The surface of Apinae riboflavin kinase that this binder covers has three parts: a stretch of β-strands bearing several polar side chains, a helix with an exposed hydrophobic face, and surrounding loops that carry aromatic rings. The binder is a 68-residue, three-helix miniprotein. All structures and binding effects described here are computed predictions, and none has been measured.

Target sequence: MCTKNLSYFLSGSVVRGFGRGSKALGIPTANLEDNVVENLPNDFNTGIYYGWASIDGQIYKMVASIGWNPFYKNKKKTVELHLIHTFENDFYGKQIKAIFVGYIRPEKNFTSEEELIKAIKTDIAFAEEQLQKPDMIAYKYNQFFKE

Starting binder: DHEDEDEEDDAIMGFLLRRLARQLINEFPDIDEDELQRYLQMVEDRDNPEARVRMFFRIISALRRRQQ

In silico complex, binder last:
């Protein structure tokens, strides 16, 4: 079990997920481009994380999934962010900055839609609770978002 | 007035769908790229995100039965 204070700082352009015409998944999420993902530290394990992300000068709570790209098994990771906010428009091509401040859990397989939705909503609620703590709020005001 | 919060479910569904696609390949590693694209097309042919999630689980259930 990793007990170190987790803080990873990433920036890059938002792209569509999986990188090769997965139009069936065309609902917007924030995926970072491959050059950002290829520069991740080796100890940045796959799993579900929480933190802060900025887009268009606004900062949001977020959950993120770090996983293996299904078309490049064990060669490329993906970083998918869900900003905890309702957006009217997609943000493909926009610059995003993210600070990953904590780890939630490994990825898991789900047996039903209900199980999946419950797990993701639990992750979001956990992230929101953690991100209200003073030491986590401090990351919201990090100079990284002001650049 | 919190009408914008109803739209959050659509954004969550997008996140969920990407996780399900990853699960499909992780659980059934012998699926080749042509078969995967056919399954993704079946999902894409659904009219809304909820129907797409349901189609993913129909596909997963069928593949699990094939393995049993």

In the starting model, binder helix 1 supplies most of the interface. Its Ile12, Phe15, Leu16 and Leu20 meet the target helix at Leu116, Ile120 and Ile124, while its Arg18 and Arg22 reach the region around target Glu80. Helices 2 and 3 mainly meet loops. Each candidate is made from the working design, the best binder so far, and replaces it only if predicted to be better.

## Candidate 1: F57K

Relative to the starting design, F57K weakens the predicted interaction. Phe57, in binder helix 3, lies across target residues Phe110 to Glu113 and Leu116, where a loop enters the helix. The lysine variant cannot be placed reliably, which suggests that a charged tip is a poor substitute for a nonpolar ring here.

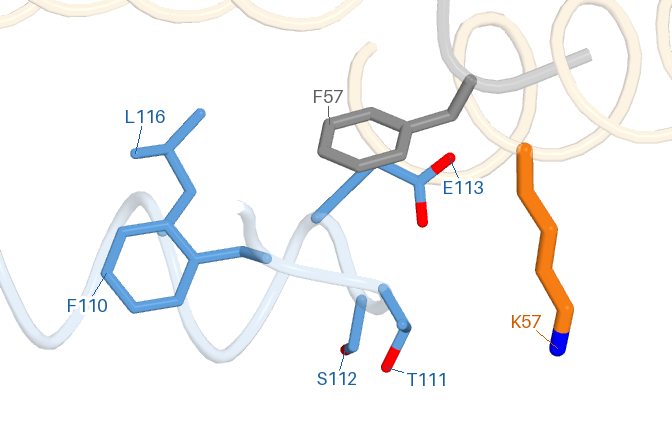
F57K, with the old side chain in gray, the new one in orange, and target Phe110 to Glu113 and Leu116 in blue. Only one of the repeated predictions is pictured each time, with dashes for its possible hydrogen bonds; the text follows the consensus of the predictions, so the two can differ.

## Candidate 2: F57L

F57L seems not to matter for predicted binding. Leucine still touches target Thr111, Ser112 and Glu113 but no longer reaches Phe110 or Leu116. New contacts appear elsewhere, including binder Phe15 with target Leu81. A smaller nonpolar group apparently serves where lysine does not, but without a gain, Phe57 stays.

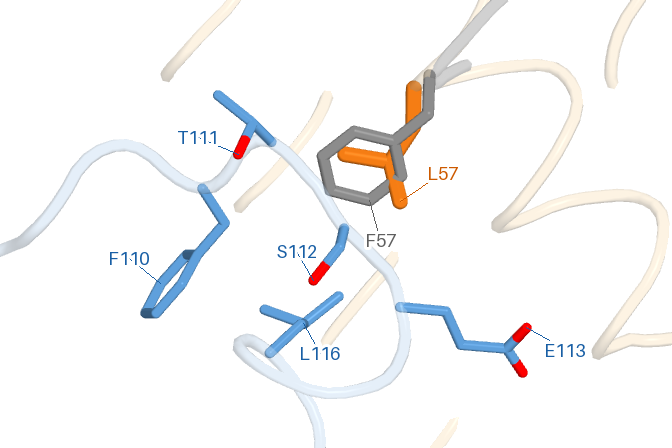
F57L beside target Phe110, Thr111, Ser112, Glu113 and Leu116.

## Candidate 3: V53W

V53W yields a binder expected to grip the target less firmly than the working design. Binder Val53, one turn from Phe57, rests against target Glu113. With tryptophan there is no dependable model of the complex; the large indole probably needs more room than this site offers.

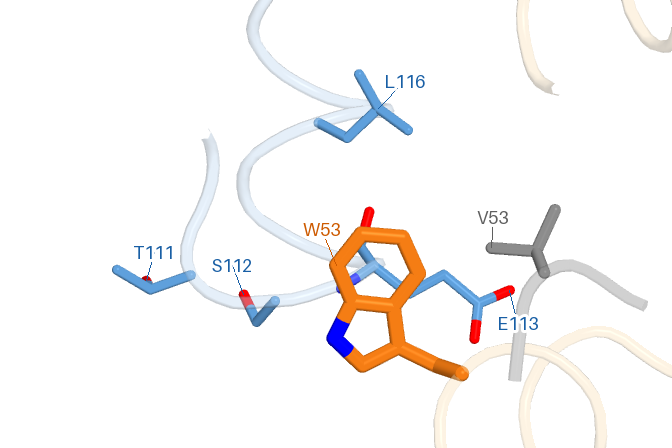
V53W laid onto the earlier pose, near target Thr111, Ser112, Glu113 and Leu116.

## Candidate 4: Q23T

Q23T is likely a setback for computed binding. Gln23, in binder helix 1, lies against target Asn109 and Phe110 and hydrogen-bonds to the Phe110 backbone. The variant's placement is uncertain. Threonine is also polar, but it is shorter and may be unable to reach that backbone.

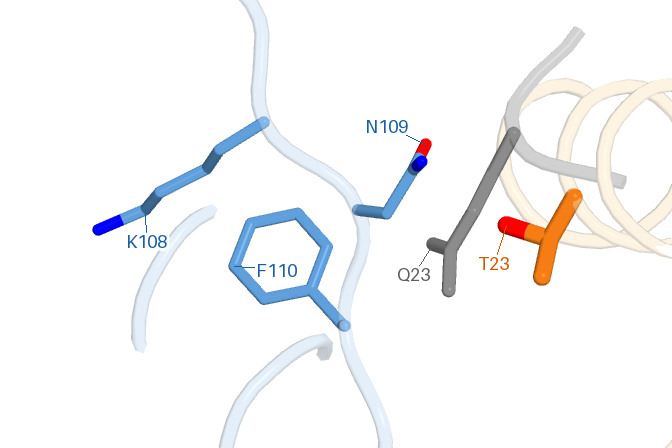
Q23T beside target Lys108, Asn109 and Phe110.

## Candidate 5: R19E

Compared with the working design, R19E makes the modelled interaction neither stronger nor weaker. Arg19, in binder helix 1, forms a salt bridge with target Glu107 but also sits near the positive target Arg105. Glutamate instead touches target Phe110 and Leu116, and the binder shifts, its Glu7 moving from target Thr86 to Ile84 and His85. With both signs of charge on this patch, perhaps neither sign has a clear advantage. Arg19 is retained.

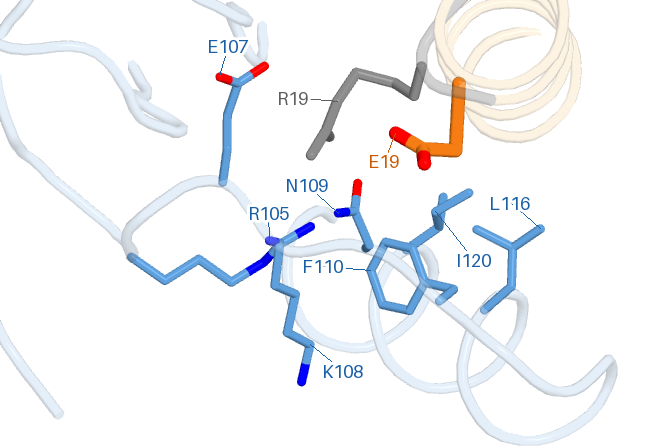
R19E among target Arg105, Glu107, Phe110, Leu116 and Ile120.

## Candidate 6: F57D

F57D seems to hurt predicted binding. It removes the ring that covers target Phe110 and Leu116, and no trustworthy bound arrangement emerges. Since both lysine and aspartate fare worse while leucine is tolerated, binder position 57 appears to need nonpolar character more than aromaticity.

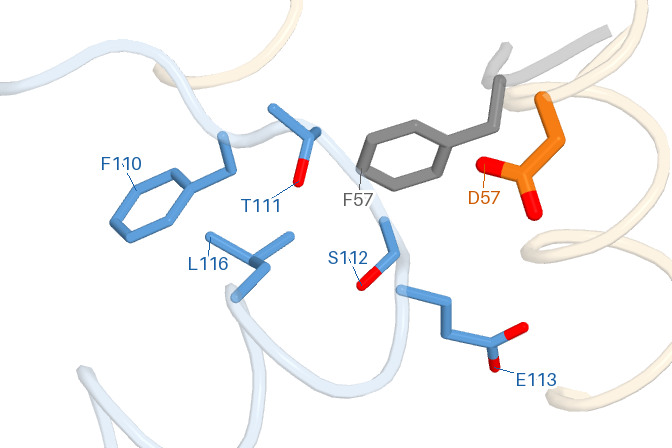
F57D laid onto the earlier pose, with target Phe110 to Glu113 and Leu116.

## Candidate 7: L20M

L20M gives a binder predicted to hold the target just as firmly as the working design. Either side chain at this helix 1 position contacts target Leu116, as suits an exchange between similar hydrophobic residues. Other changes may cancel out: a hydrogen bond to target Ser65, for example, passes from binder Arg22 to Arg19. Leu20 stays.

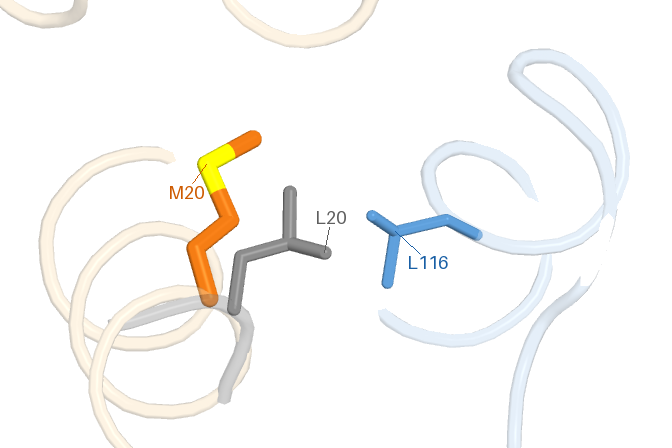
L20M beside target Leu116, with the old binder laid onto the new pose.

## Candidate 8: L17W

The prediction marks L17W as a likely step backward. Leu17, in binder helix 1, only grazes target Leu25 and Ile27, and the tryptophan variant finds no well-defined position on the target. A light contact need not mean spare room, and the indole may crowd this loop or the binder's own helices.

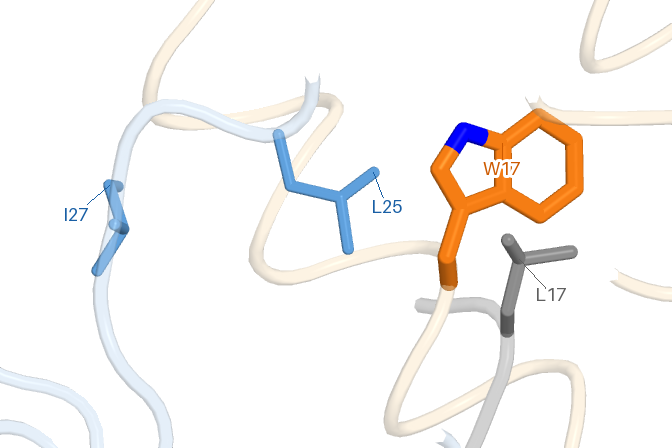
L17W near target Leu25 and Ile27.

## Candidate 9: A11S

Relative to the working design, A11S strengthens the predicted interaction. Ala11, early in binder helix 1, makes only marginal contact with target His82, whereas Ser11 hydrogen-bonds to it. The bond uses the binder's backbone, so the new hydroxyl may act indirectly, by adjusting how this end of the helix sits. A11S enters the working design.

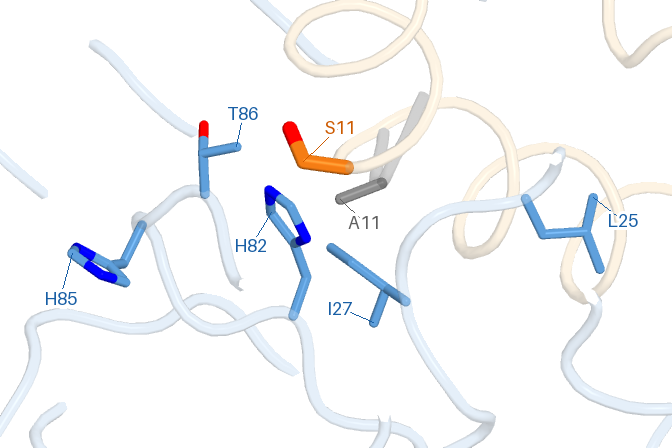
A11S with target His82, along with Leu25, Ile27, His85 and Thr86.

## Candidate 10: L40M

L40M appears to make no difference to computed binding. In the working design, Leu40 of helix 2 touches the rings of target Phe18 and Phe71. Methionine keeps only Phe18, and binder Arg18 loses its own contact with that ring. A flexible hydrophobic chain seems adequate here, but the mutation is not carried forward.

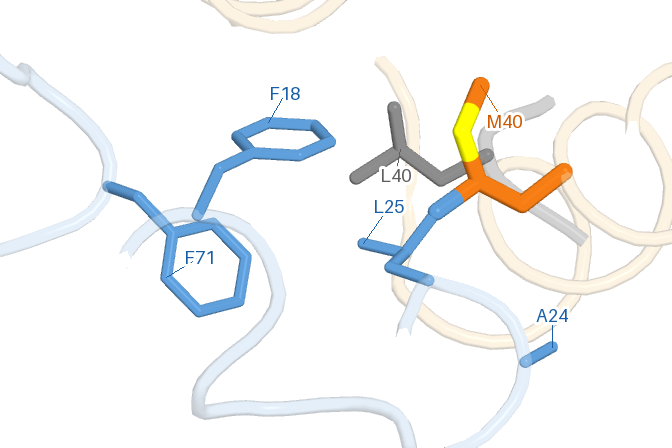
L40M among target Phe18, Ala24, Leu25 and Phe71.

## Candidate 11: Q23Y

Q23Y yields a binder expected to grip far less firmly than the working design. Binder Gln23 contacts target Asn109 and bonds to the Phe110 backbone; with tyrosine, the complex cannot be modelled with confidence. Both a shorter and a bulkier residue have now done worse, suggesting that glutamine's slender reach and terminal amide match this loop.

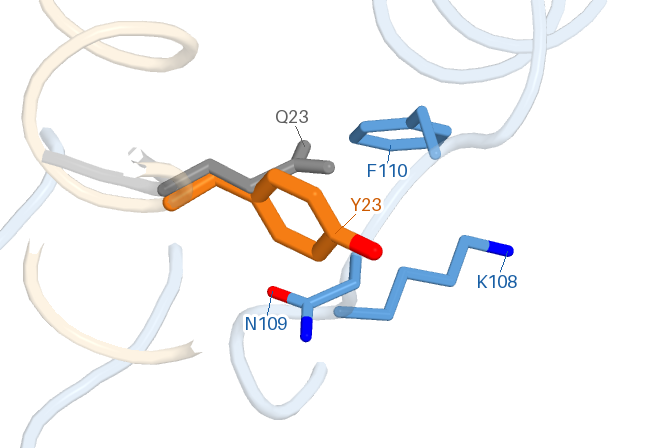
Q23Y laid onto the earlier pose, beside target Lys108, Asn109 and Phe110.

## Candidate 12: L40V

L40V is likely a setback for predicted affinity. Valine touches target Leu25 in place of Phe18 and Phe71. Methionine also gives up Phe71, without penalty, so the loss of Phe18 is the more plausible cause. Valine's lower preference for helices may contribute too.

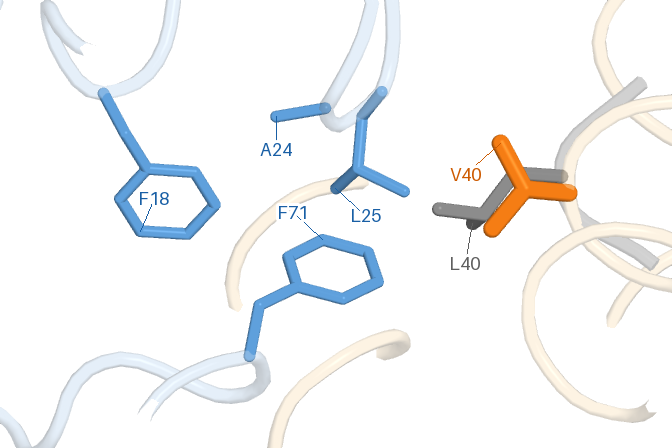
L40V with target Phe18, Ala24, Leu25 and Phe71.

## Candidate 13: R52L

Against the working design, R52L makes the computed interaction much weaker. Arg52, in binder helix 3, merely brushes target Leu25, yet the leucine variant has no reliable placement. So faint a contact does not explain so large an effect, though arginine's length or charge may matter.

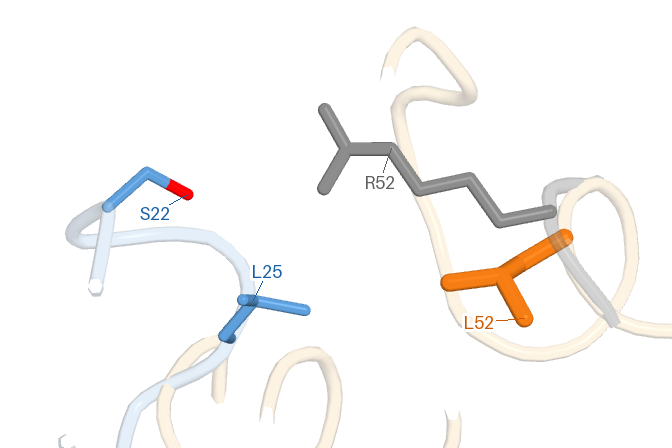
R52L laid onto the earlier pose, near target Ser22 and Leu25.

## Candidate 14: S11Y

S11Y seems to hurt predicted binding severely. The backbone of binder Ser11 lies close enough to hydrogen-bond to target His82, and the tyrosine variant yields no convincing complex. Alanine and serine both fit, so the likely problem is size: a phenol ring could hold the helix away from the strand.

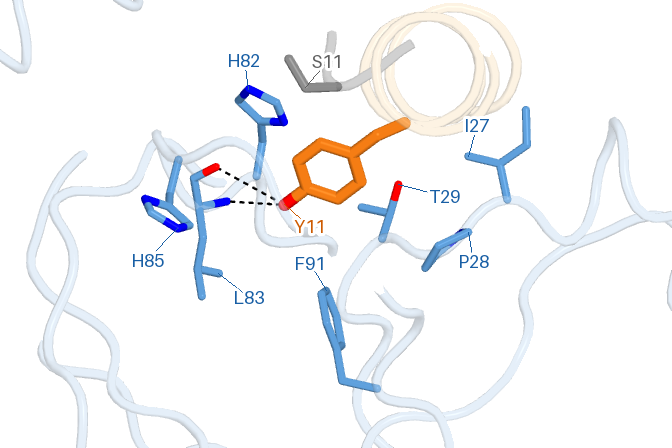
S11Y among target Ile27, Pro28, Thr29, His82, Leu83, His85 and Phe91.

## Candidate 15: R19L

R19L produces a binder predicted to grip the target far more firmly than the working design. Leucine gives up the salt bridge to target Glu107, removes the like-charge pairing with Arg105, and settles against Ile120. The pose shifts: binder Arg22 gains close contact with target Ser65 and a hydrogen bond to the Thr78 backbone, and binder Glu33 meets target Phe71.

Glutamate also removes the positive charge but brings no gain, so relief of repulsion is probably not the whole explanation. The site seems to prefer a nonpolar residue, which is less costly to shield from water. R19L joins A11S in the working design.

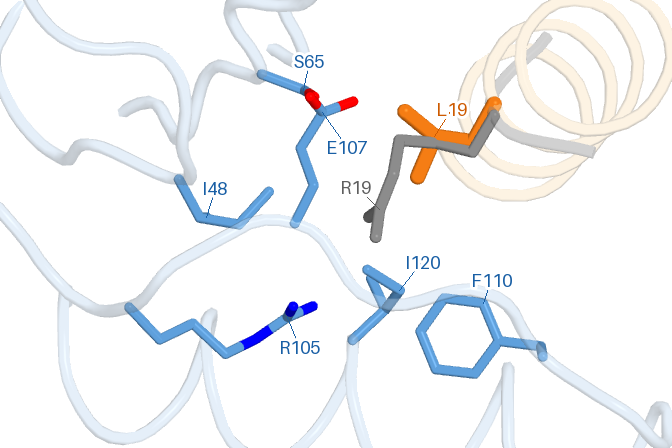
R19L among target Ile48, Ser65, Arg105, Glu107, Phe110 and Ile120.

## Candidate 16: D10R

By prediction, D10R is likely a wash. Asp10, in binder helix 1, has no persistent partner on the target, and arginine only just reaches target Ile27. The position presumably faces mostly solvent, where either charge is comfortable. Asp10 is kept.

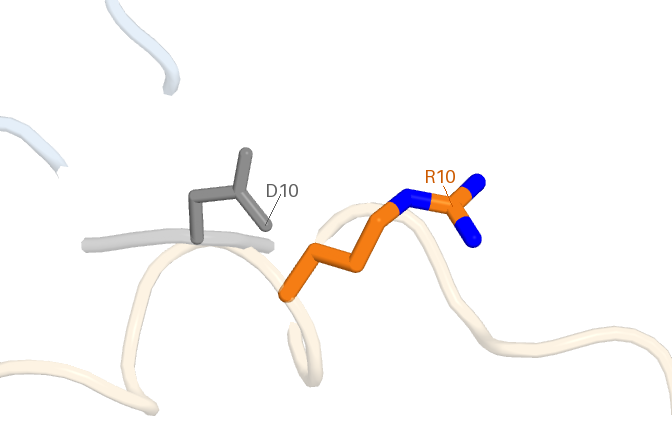
D10R, with no target residue close enough to be drawn.

## Candidate 17: L17F

Relative to the working design, L17F weakens the modelled interaction. Binder Leu17 now sits against target Ile27. Phenylalanine, though larger, scarcely touches it, and neighbouring binder Arg18 loses contact with target Asn31. Together with the tryptophan result, this suggests that rigid aromatic rings fit here less well than leucine.

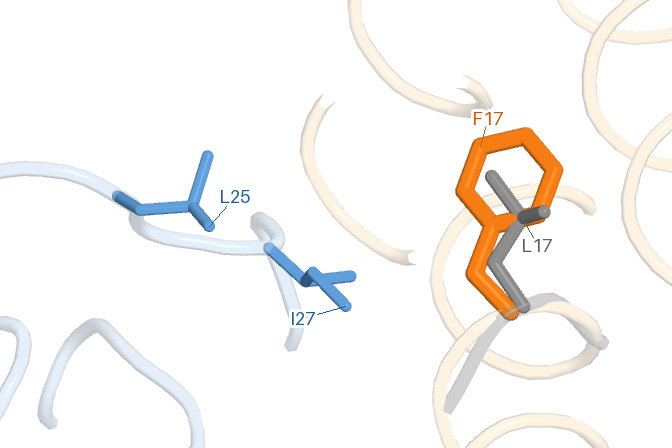
L17F beside target Leu25 and Ile27.

## Candidate 18: R54G

R54G seems to leave predicted binding unchanged. Arg54, in binder helix 3, has only a glancing contact with target Glu113, and glycine has no lasting contact at all. The opposite charges apparently contribute little despite their proximity. The working design keeps Arg54.

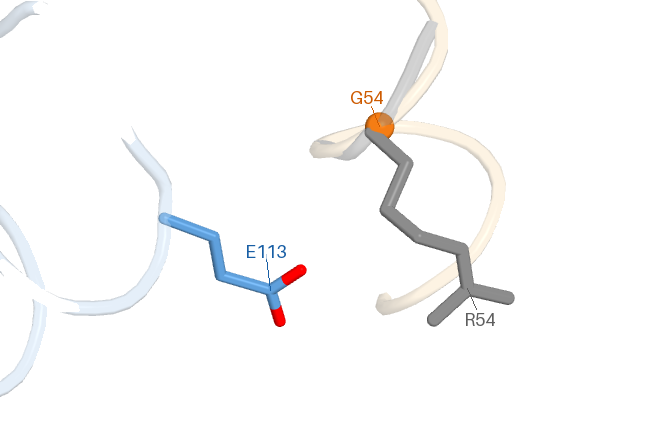
R54G near target Glu113.

## Candidate 19: L19W

L19W yields a binder expected to hold the target far less firmly than the working design. Binder Leu19 fits against target Ile120, whereas the tryptophan variant cannot be positioned with any assurance. Hydrophobicity alone seems insufficient, and the indole probably overfills a space that suits leucine.

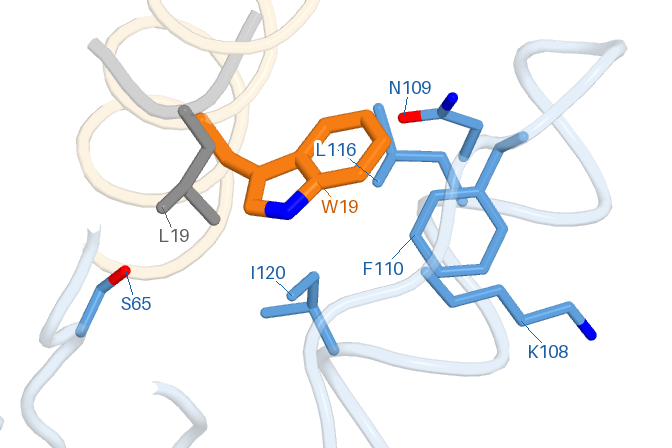
L19W among target Ser65, Lys108, Asn109, Phe110, Leu116 and Ile120.

## What the target asks of a binder

The best design is A11S/R19L, which has a confidently modelled interface and is predicted to bind far better than the start.

Final binder: DHEDEDEEDDSIMGFLLRLLARQLINEFPDIDEDELQRYLQMVEDRDNPEARVRMFFRIISALRRRQQ

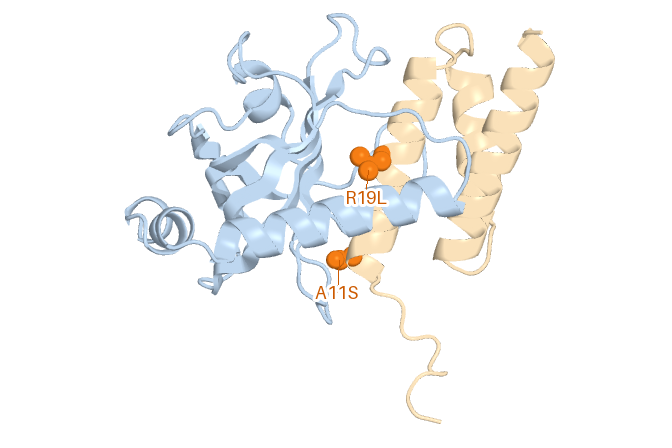
The final complex, with the target in pale blue, the binder in pale orange, and the A11S/R19L side chains as orange spheres.

The predictions favor a binder whose first helix presents a hydrophobic face, made of Ile12, Phe15, Leu16, Leu19 and Leu20, to target Leu116, Ile120 and Ile124 and the adjoining strands. Polar contacts border this face in the final model, where binder Arg18 pairs with target Glu80 and binder Arg22 with target Glu107. Of these binder positions, only 19 and 20 are probed by mutation. Position 19 does best with a medium-sized nonpolar side chain, even at the price of a salt bridge, and position 20 accepts leucine or methionine.

Elsewhere on the binder, the predictions favor a small residue, preferably serine, at position 11 beside target His82, and leucine at 17 beside target Ile27. They favor glutamine at 23, to reach the backbone of target Phe110, and arginine at 52, which in the final model hydrogen-bonds to the backbone of target Leu25. The supporting nonpolar sites suit leucine or methionine at 40, compact valine at 53, and phenylalanine or leucine at 57. Positions 10 and 54 tolerate the mutations tried.

The predictions argue against charge at binder position 57, against shortening the side chains at 23, 40 and 52, and against large aromatic rings at 11, 17, 19, 23 and 53. On this surface, matching the size and polarity of each site appears to count for more than adding bulk.